# Side-chain recognition between a minibinder and a PepSY domain protein

The target was a PepSY domain-containing protein from Kibdelosporangium phytohabitans, possibly a single domain of it. All structures and binding effects described here were inferred by computation, and none was measured.

Target sequence: MLGVMRKLLRIAPPLVTEERALEVARRECAERGWEWREPVRVTEGLREYVIMTNAVARGGNVWMAIDIHTGAVLRASLASR

Starting design: LVRDFAYYYYREALWIAENFGADRAYDFLTRQLNNLIAEVAPRLSPDELRELRELARRMLRDIRERGR

In silico complex, binder last:
Amino acid sequence: MLGVMRKLLRIAPPLVTEERALEVARRECAERGWEWREPVRVTEGLREYVIMTNAVARGGNVWMAIDIHTGAVLRASLASR
Amino acid sequence: LVRDFAYYYYREALWIAENFGADRAYDFLTRQLNNLIAEVAPRLSPDELRELRELARRMLRDIRERGR
Repeated sequence: MLGVMRKLLRIAPPLVTEERALEVARRECAERGWEWREPVRVTEGLREYVIMTNAVARGGNVWMAIDIHTGAVLRASLASR
Repeated sequence: LVRDFAYYYYREALWIAENFGADRAYDFLTRQLNNLIAEVAPRLSPDELRELRELARRMLRDIRERGR
């Protein structure tokens, strides 16, 4: 589904793997002093990965969007509640 | 095709609402649907675009109501 939609819209397929995006996100958390808590959920969108830490409970959740082509951090926040 | 992809995001938003609350789900879905609409708008007729925006509004309303 994502691949078909990307092709229709002339969007390149991901150049950054999910694993690489997680590495980038973990590093960004460390730089910001945010605790990285498992489990981590990754949702793939058309142009970004959305990463959610501590995906079993509300509180202490990092939410981060990573560009699928550049690996840039597009948005990052820590949800306390 | 576009509608099916909107439902892909909607299903994720439902999961987020159940586990993290309606406010976070609303924010997630708003961002993803706005991005989708922006990407597809040049390729849709005015009627098709209106229908997609209506679908998006319904999905977002449903998410918001789950926060009661």

The 68-residue helical binder met the target through its first two helices. At one end, binder Leu1, Val2, Phe5 and Val40 lay against the target's hydrophobic N-terminal segment. In the middle, binder Glu12 formed a salt bridge with target Arg41 and a hydrogen bond with Thr43, both on a strand. Farther along, binder Ile16 and Phe20 covered a patch comprising target Met52, Trp63 and the loop around Ala55. The second helix placed binder Glu39 against target Arg47 and binder Arg31 near target Arg75.

Each variant carried swaps in the binder and was compared with the running best, initially this design.

## 1. Leu1→Ile + Arg24→Met

The predicted verdict on Leu1→Ile + Arg24→Met was an equivalent binder. At the binder's tip, leucine had touched target Val4 and Met5, whereas isoleucine met Leu8 and Leu9, exchanging one hydrophobic neighborhood for another. In the second helix, methionine lay against target Trp63 as arginine had. Similar nonpolar contact at both sites may explain the tie, and neither swap was kept.

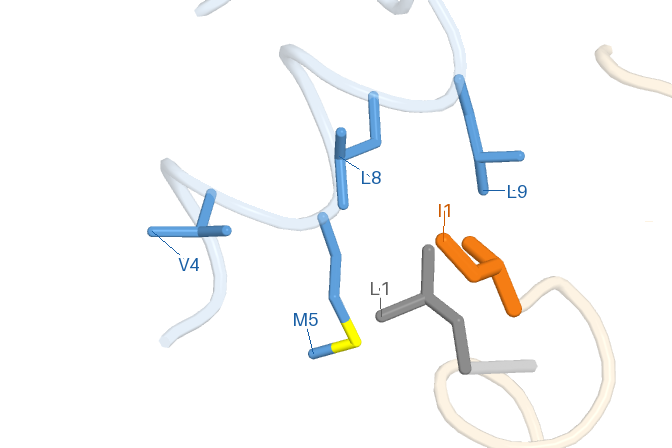
Leu1→Ile beside target Val4, Met5, Leu8 and Leu9, with the old side chain in gray, the new one in orange and target residues in blue. Dashes in these pictures mark polar contacts in a single prediction; the discussion ignores those that don't recur across predictions.

## 2. Phe5→Val + Arg68→Gln

The computed outcome of Phe5→Val + Arg68→Gln was a gain in binding. Valine, in the first helix, retained the ring's contacts with target Met1, Leu2 and Met5 but no longer reached Leu46. Binder residue 68, at the C-terminus, had no lasting contact in either form. Elsewhere, binder Glu39 picked up target Ile11. These small changes did not clearly explain the gain, and neither swap could be credited alone. The variant became the running best.

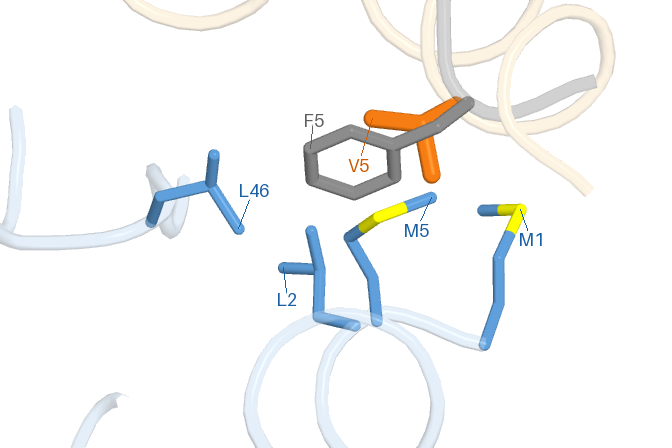
Phe5→Val among target Met1, Leu2, Met5 and Leu46.

## 3. Glu12→Met + Arg31→Met

Weaker binding was computed for Glu12→Met + Arg31→Met. Methionine at binder position 12 still touched target Thr43, but lost the hydrogen bond to it and the salt bridge to Arg41. At position 31, methionine stayed against target Arg75 without the former meeting of positive charges. Any relief there was apparently insufficient to pay for the lost polar bonds, and the pair was dropped.

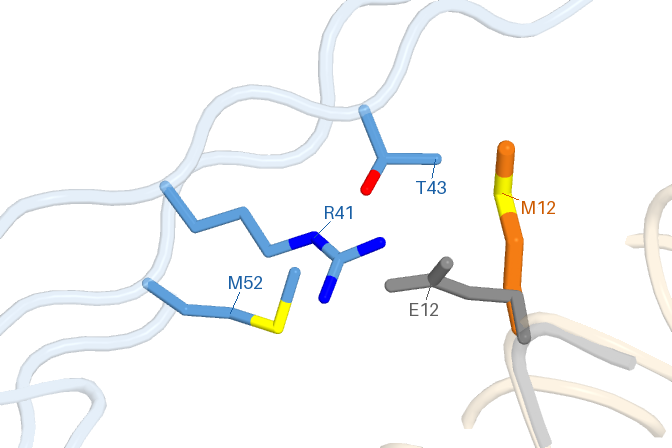
Glu12→Met with target Arg41, Thr43 and Met52.

## 4. Asn19→Phe + Glu39→Thr

The Asn19→Phe + Glu39→Thr variant was predicted to be an equivalent binder. Phenylalanine in the first helix only grazed target Ala57 and Arg58, adding little to asparagine's marginal contact. Threonine kept target Leu46 but gave up Leu9, Ile11 and the salt bridge with Arg47. The tie suggested that this bridge was dispensable, although the swaps might have offset each other. The running best stood.

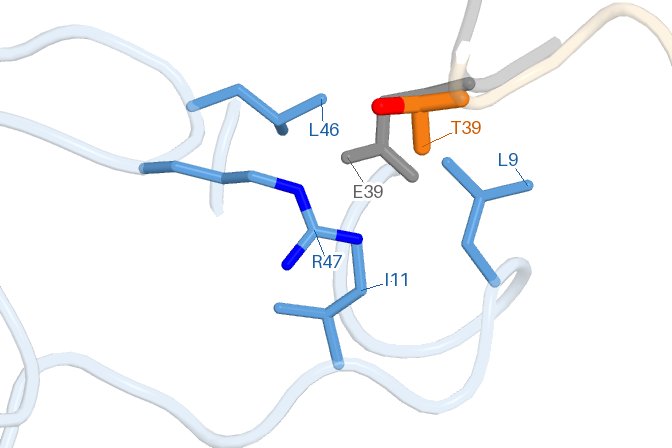
Glu39→Thr near target Leu9, Ile11, Leu46 and Arg47.

## 5. Glu12→Gln + Phe28→Met

Glu12→Gln + Phe28→Met led to a predicted loss of binding. Glutamine preserved glutamate's shape and its hydrogen bond to target Thr43, but without a charge it could not form the Arg41 salt bridge. In the second helix, Phe28 had rested on target Thr43 and Val50, while methionine merely brushed Val50 and Trp63. Binder Gln32 also lost its hydrogen bond to target Glu48. The missing charge, the missing ring or both could have been responsible, and neither swap was kept.

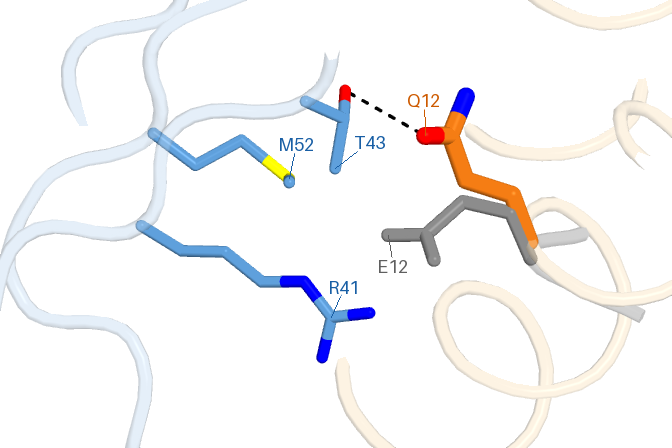
Glu12→Gln alongside target Arg41, Thr43 and Met52.

## 6. Val2→Thr + Val5→Met

For Val2→Thr + Val5→Met, computed binding was essentially unaltered. The more polar threonine loosened the contact of binder position 2 with target Met5. The longer methionine kept target Met1 and Leu2 and reached Leu46 in place of Met5. This end of the first helix seemed to accept several arrangements of modestly sized side chains. The running best was unchanged.

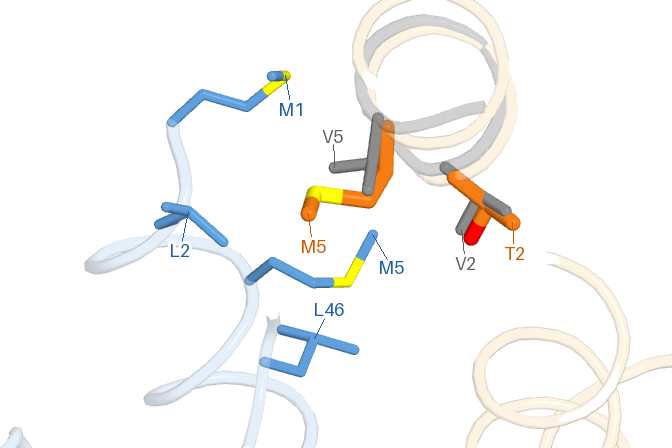
Val2→Thr + Val5→Met with target Met1, Leu2, Met5 and Leu46.

## 7. Arg24→Gln + Glu51→Arg

The predicted verdict on Arg24→Gln + Glu51→Arg was an improved binder. Glutamine lay against target Trp63, as arginine had, while position 51 in the third helix stayed clear of the target. Binder Leu1 shifted toward target Leu8 and Leu9, and binder Tyr9 gained a hydrogen bond to the backbone of target Glu44. Removing a positive charge near an arginine-rich surface might have helped, but methionine had done that too, in a variant with no gain. The cause remained unresolved, and both swaps entered the running best.

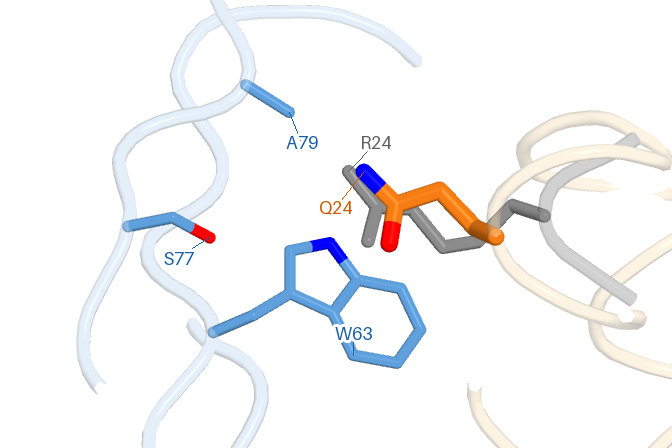
Arg24→Gln near target Trp63, Ser77 and Ala79.

## 8. Asp4→Glu + Phe20→Glu

The modelled outcome of Asp4→Glu + Phe20→Glu was a loss of binding. Lengthening the acid at binder position 4 traded a glancing contact with target Met5 for a closer one with Met1. At the other end of the helix, Phe20 had spread across target Ala55, Ala57, Arg58, Asn61 and Trp63, of which glutamate retained only Ala55. A flexible carboxylate is a poor substitute for a broad nonpolar ring, which made this the likelier cause. Both swaps were discarded.

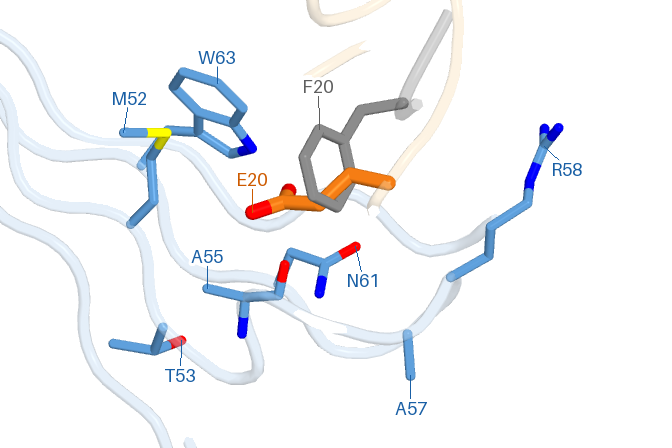
Phe20→Glu with target Met52, Ala55, Ala57, Arg58, Asn61 and Trp63.

## 9. Ile16→Thr + Glu39→Lys

Much weaker binding was computed for Ile16→Thr + Glu39→Lys. The smaller, polar threonine in the first helix touched target Met52 instead of Trp63. Lysine lost target Ile11 and put a positive charge beside Arg47, where glutamate had made a salt bridge. Since a neutral residue had been tolerated at position 39, repulsion seemed a better explanation than the lost bridge, perhaps compounded by poorer cover of the tryptophan. The running best remained in place.

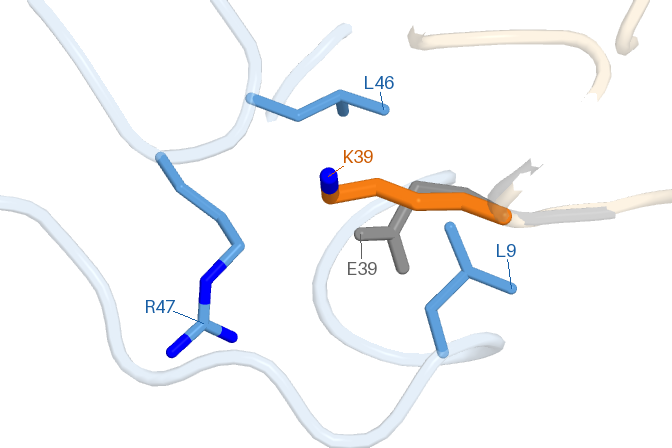
Glu39→Lys near target Leu9, Leu46 and Arg47, with the old binder superimposed on the new pose.

## 10. Trp15→Tyr + Gln24→Ile

Trp15→Tyr + Gln24→Ile was judged an equivalent binder in the prediction. Tyrosine, in the first helix, kept the aromatic contact with target Arg41 and replaced contact with Met52 by a hydrogen bond to the Ala55 backbone. Isoleucine took over glutamine's place against target Trp63. Each newcomer appeared to do much of its predecessor's job, and neither was carried forward.

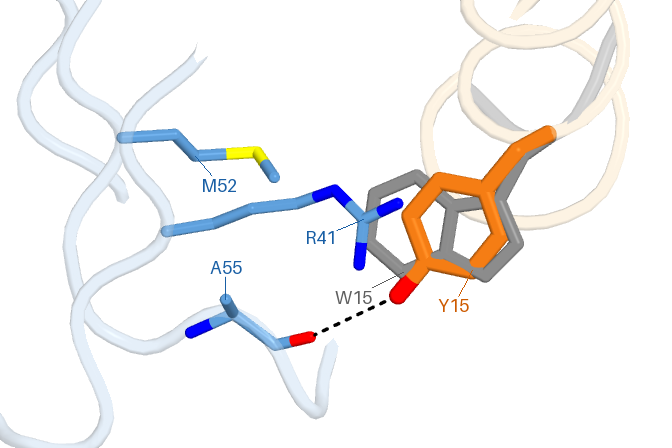
Trp15→Tyr beside target Arg41, Met52 and Ala55.

## 11. Glu12→Lys + Glu39→Tyr

The predicted result of Glu12→Lys + Glu39→Tyr was a loss of binding. Lysine turned the salt bridge with target Arg41 into an encounter of like charges and lost the Thr43 hydrogen bond. Tyrosine looked well accommodated, touching target Leu9 and Ile11 and hydrogen-bonding to Arg47 in place of the salt bridge. The charge reversal at binder position 12 was thus the more plausible culprit, and the pair was set aside.

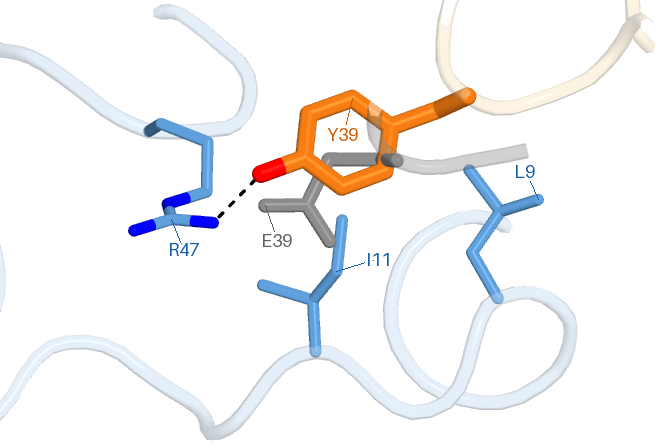
Glu39→Tyr among target Leu9, Ile11 and Arg47.

## 12. Tyr8→Met + Glu39→Ala

Tighter binding was computed for Tyr8→Met + Glu39→Ala. Tyr8, in the first helix, had no persistent target contact in the running best, whereas methionine reached target Leu2. Alanine surrendered the Arg47 salt bridge and only skimmed target Leu9, Ile11 and Leu46. Binder Val2, Asp4 and Val5 also gained contacts with the target's N-terminal segment. Better hydrophobic seating there may have produced the gain, though the swaps were not tested apart. Both joined the running best.

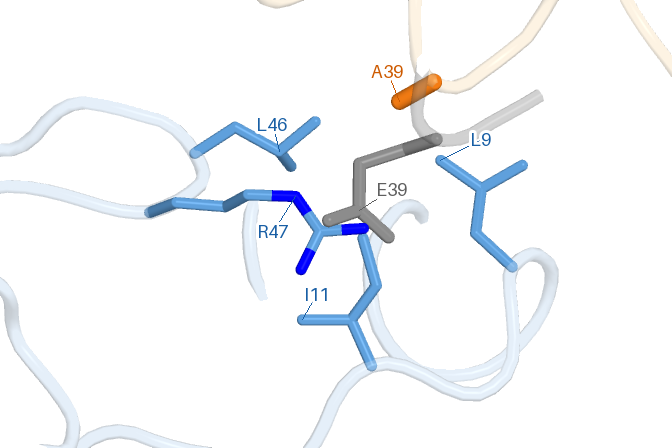
Glu39→Ala with target Leu9, Ile11, Leu46 and Arg47.

## 13. Val2→Tyr + Asn19→Ile

The predicted verdict on Val2→Tyr + Asn19→Ile was a severely impaired binder. Tyrosine made only slight contact with target Met5, against which valine had fitted. Isoleucine engaged the target loop more than asparagine had, meeting Val56 and Ala57 and forming a backbone-to-backbone hydrogen bond with Arg58. However, binder Trp15 lost target Met52, and binder Gln24 lost a hydrogen bond to target Trp63 that was present in the running best. The contacts did not readily account for so large a loss, and the variant was dropped.

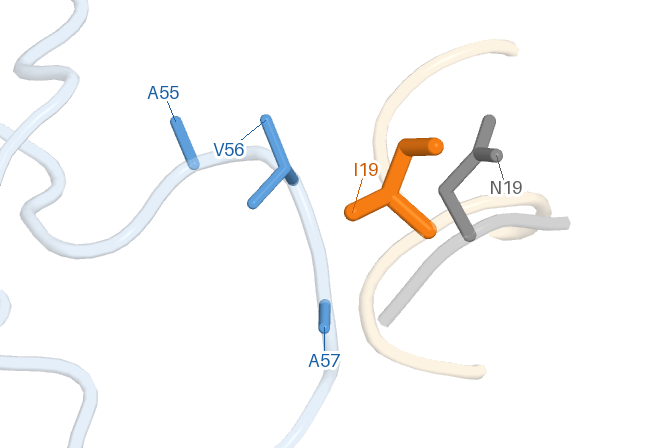
Asn19→Ile beside target Ala55, Val56 and Ala57.

## 14. Leu36→Phe + Arg43→Glu

Leu36→Phe + Arg43→Glu, both in the second helix, brought a computed loss of binding. Phenylalanine contacted target Met5 more firmly than leucine had, while binder Val2 lost that same partner. Glutamate removed the like-charge approach to target Arg10, but formed no salt bridge and largely let go of Leu9. Arginine's long aliphatic stem may have been worth more than its charge cost, or the new ring may have crowded its neighbors. Neither swap was retained.

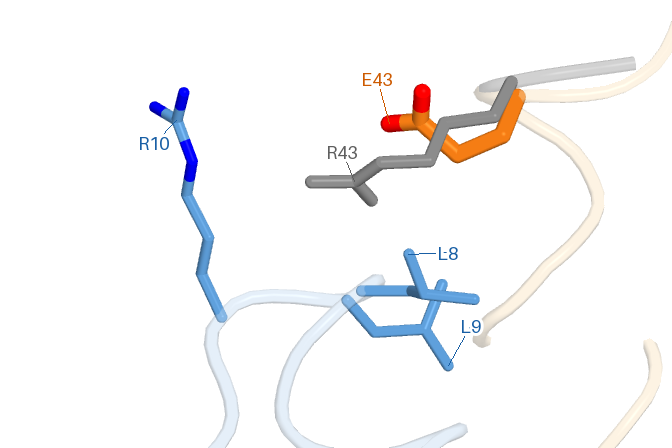
Arg43→Glu near target Leu8, Leu9 and Arg10.

## 15. Leu1→Ala + Asn19→Lys

For Leu1→Ala + Asn19→Lys, computed binding was far weaker. Alanine lost leucine's contact with target Val4 and scarcely reached Met5. Lysine, like asparagine, only grazed target Ala57 and Arg58, but it brought a positive charge toward that arginine. Binder Tyr9 also lost its hydrogen bond to the backbone of target Glu44. Reduced hydrophobic cover at one end and unfavorable charge at the other could both have contributed. The running best stood.

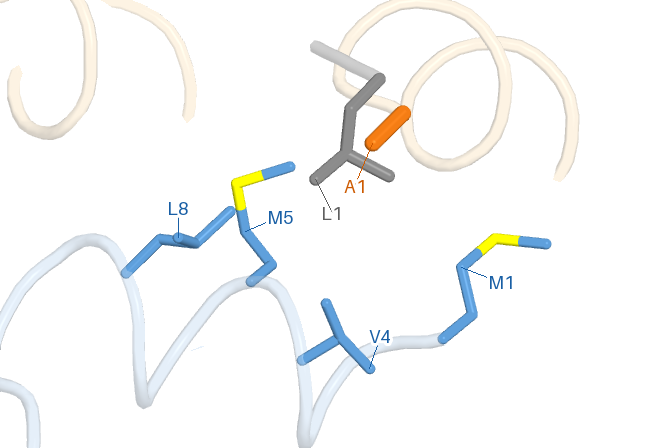
Leu1→Ala with target Met1, Val4, Met5 and Leu8.

## 16. Arg31→Tyr + Ala39→Thr

Arg31→Tyr + Ala39→Thr was predicted to give a greatly impaired binder. The local contacts looked favorable: tyrosine lay against target Arg75 without charge repulsion, and threonine met target Leu46 and hydrogen-bonded to Arg47. Elsewhere, the bond from binder Tyr9 to the target Glu44 backbone disappeared, as did the contact of binder Gln24 with target Ala79. These changes left the size of the loss unexplained. Threonine had been tolerated in an earlier background, which cast some suspicion on the tyrosine. Both swaps were discarded.

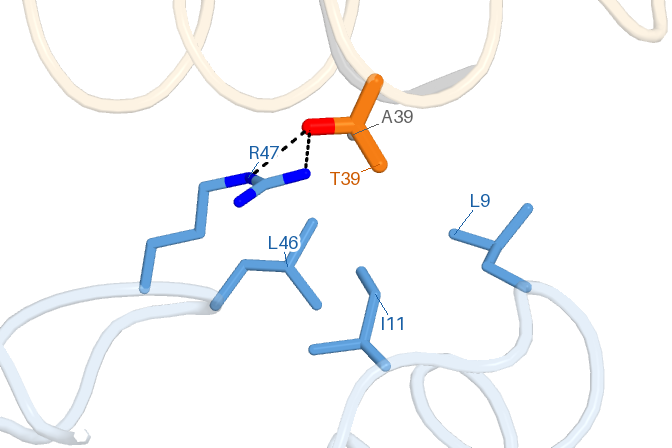
Ala39→Thr among target Leu9, Ile11, Leu46 and Arg47.

## 17. Glu12→Lys + Val40→Glu

The computed outcome of Glu12→Lys + Val40→Glu was a large loss of binding. The complex could not be placed reliably, so the new contacts were unknown. In the running best, binder Glu12 had bonded to target Arg41 and Thr43, and binder Val40 had rested against target Leu9. Reversing the charge at one site while putting an acid at a hydrophobic one plausibly disrupted both. The swaps were not kept.

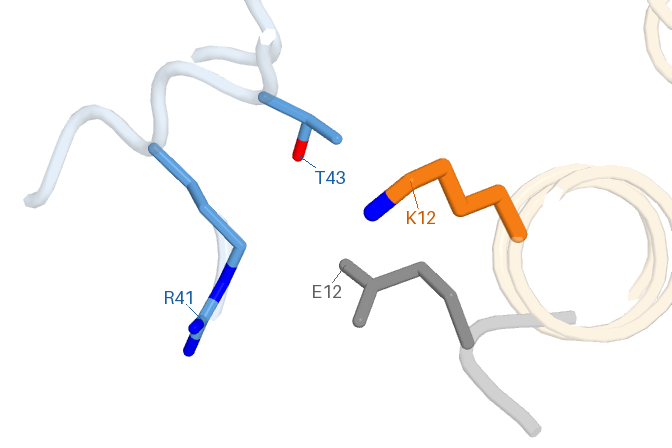
Glu12→Lys with target Arg41 and Thr43.

## The final design and what the target wanted

The best design overall was variant 12, carrying Phe5→Val + Tyr8→Met + Arg24→Gln + Glu39→Ala + Glu51→Arg + Arg68→Gln. It was predicted to bind far better than the starting design, through a confidently modelled interface.

Final design: LVRDVAYMYYREALWIAENFGADQAYDFLTRQLNNLIAAVAPRLSPDELRRLRELARRMLRDIRERGQ

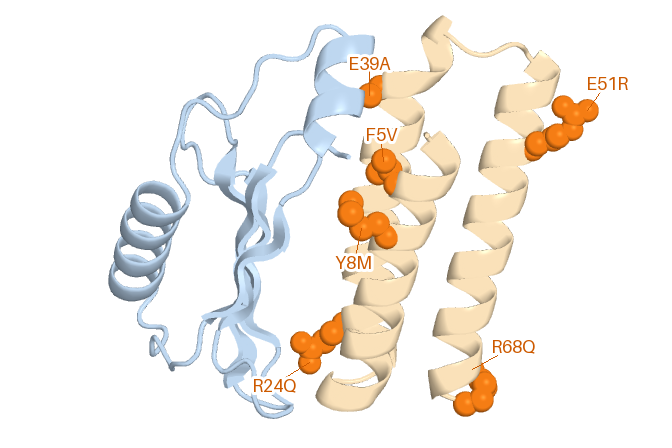
The whole final complex, with the target in pale blue, the binder in pale orange and side chains that differ from the start as orange spheres.

Because swaps came in pairs, the lessons for individual positions remained inferences. The predictions most consistently favored glutamate at binder position 12, facing target Arg41 and Thr43, since every variant that replaced it fared worse. Around it they favored nonpolar cover of the target's strands and adjoining loop: an aromatic residue at binder position 15, isoleucine at 16 and phenylalanine at 20 and 28. Position 24 accepted several side chains against target Trp63, with glutamine in the best design. Hydrogen bonds from binder Tyr9 to the target Glu44 backbone, and from binder Gln32 and Asn35 to target Glu48, completed this surface, though those residues were never varied.

Against the target's N-terminal segment, the predictions favored aliphatic side chains: leucine or isoleucine at binder position 1, valine at 2 and 40, valine or methionine at 5, and methionine at 8. Alanine sufficed at position 39, where the salt bridge to target Arg47 appeared unnecessary.

Predicted losses accompanied lysine at binder positions 12, 19 and 39, all near target arginines, and acids at the hydrophobic positions 20 and 40. They also accompanied alanine at 1 and larger rings at 2 and 36. Yet no variant that replaced binder Arg31 or Arg43 held its ground, despite the like charges nearby, so the predictions favored leaving those arginines in place and avoiding new positive charges at the interface.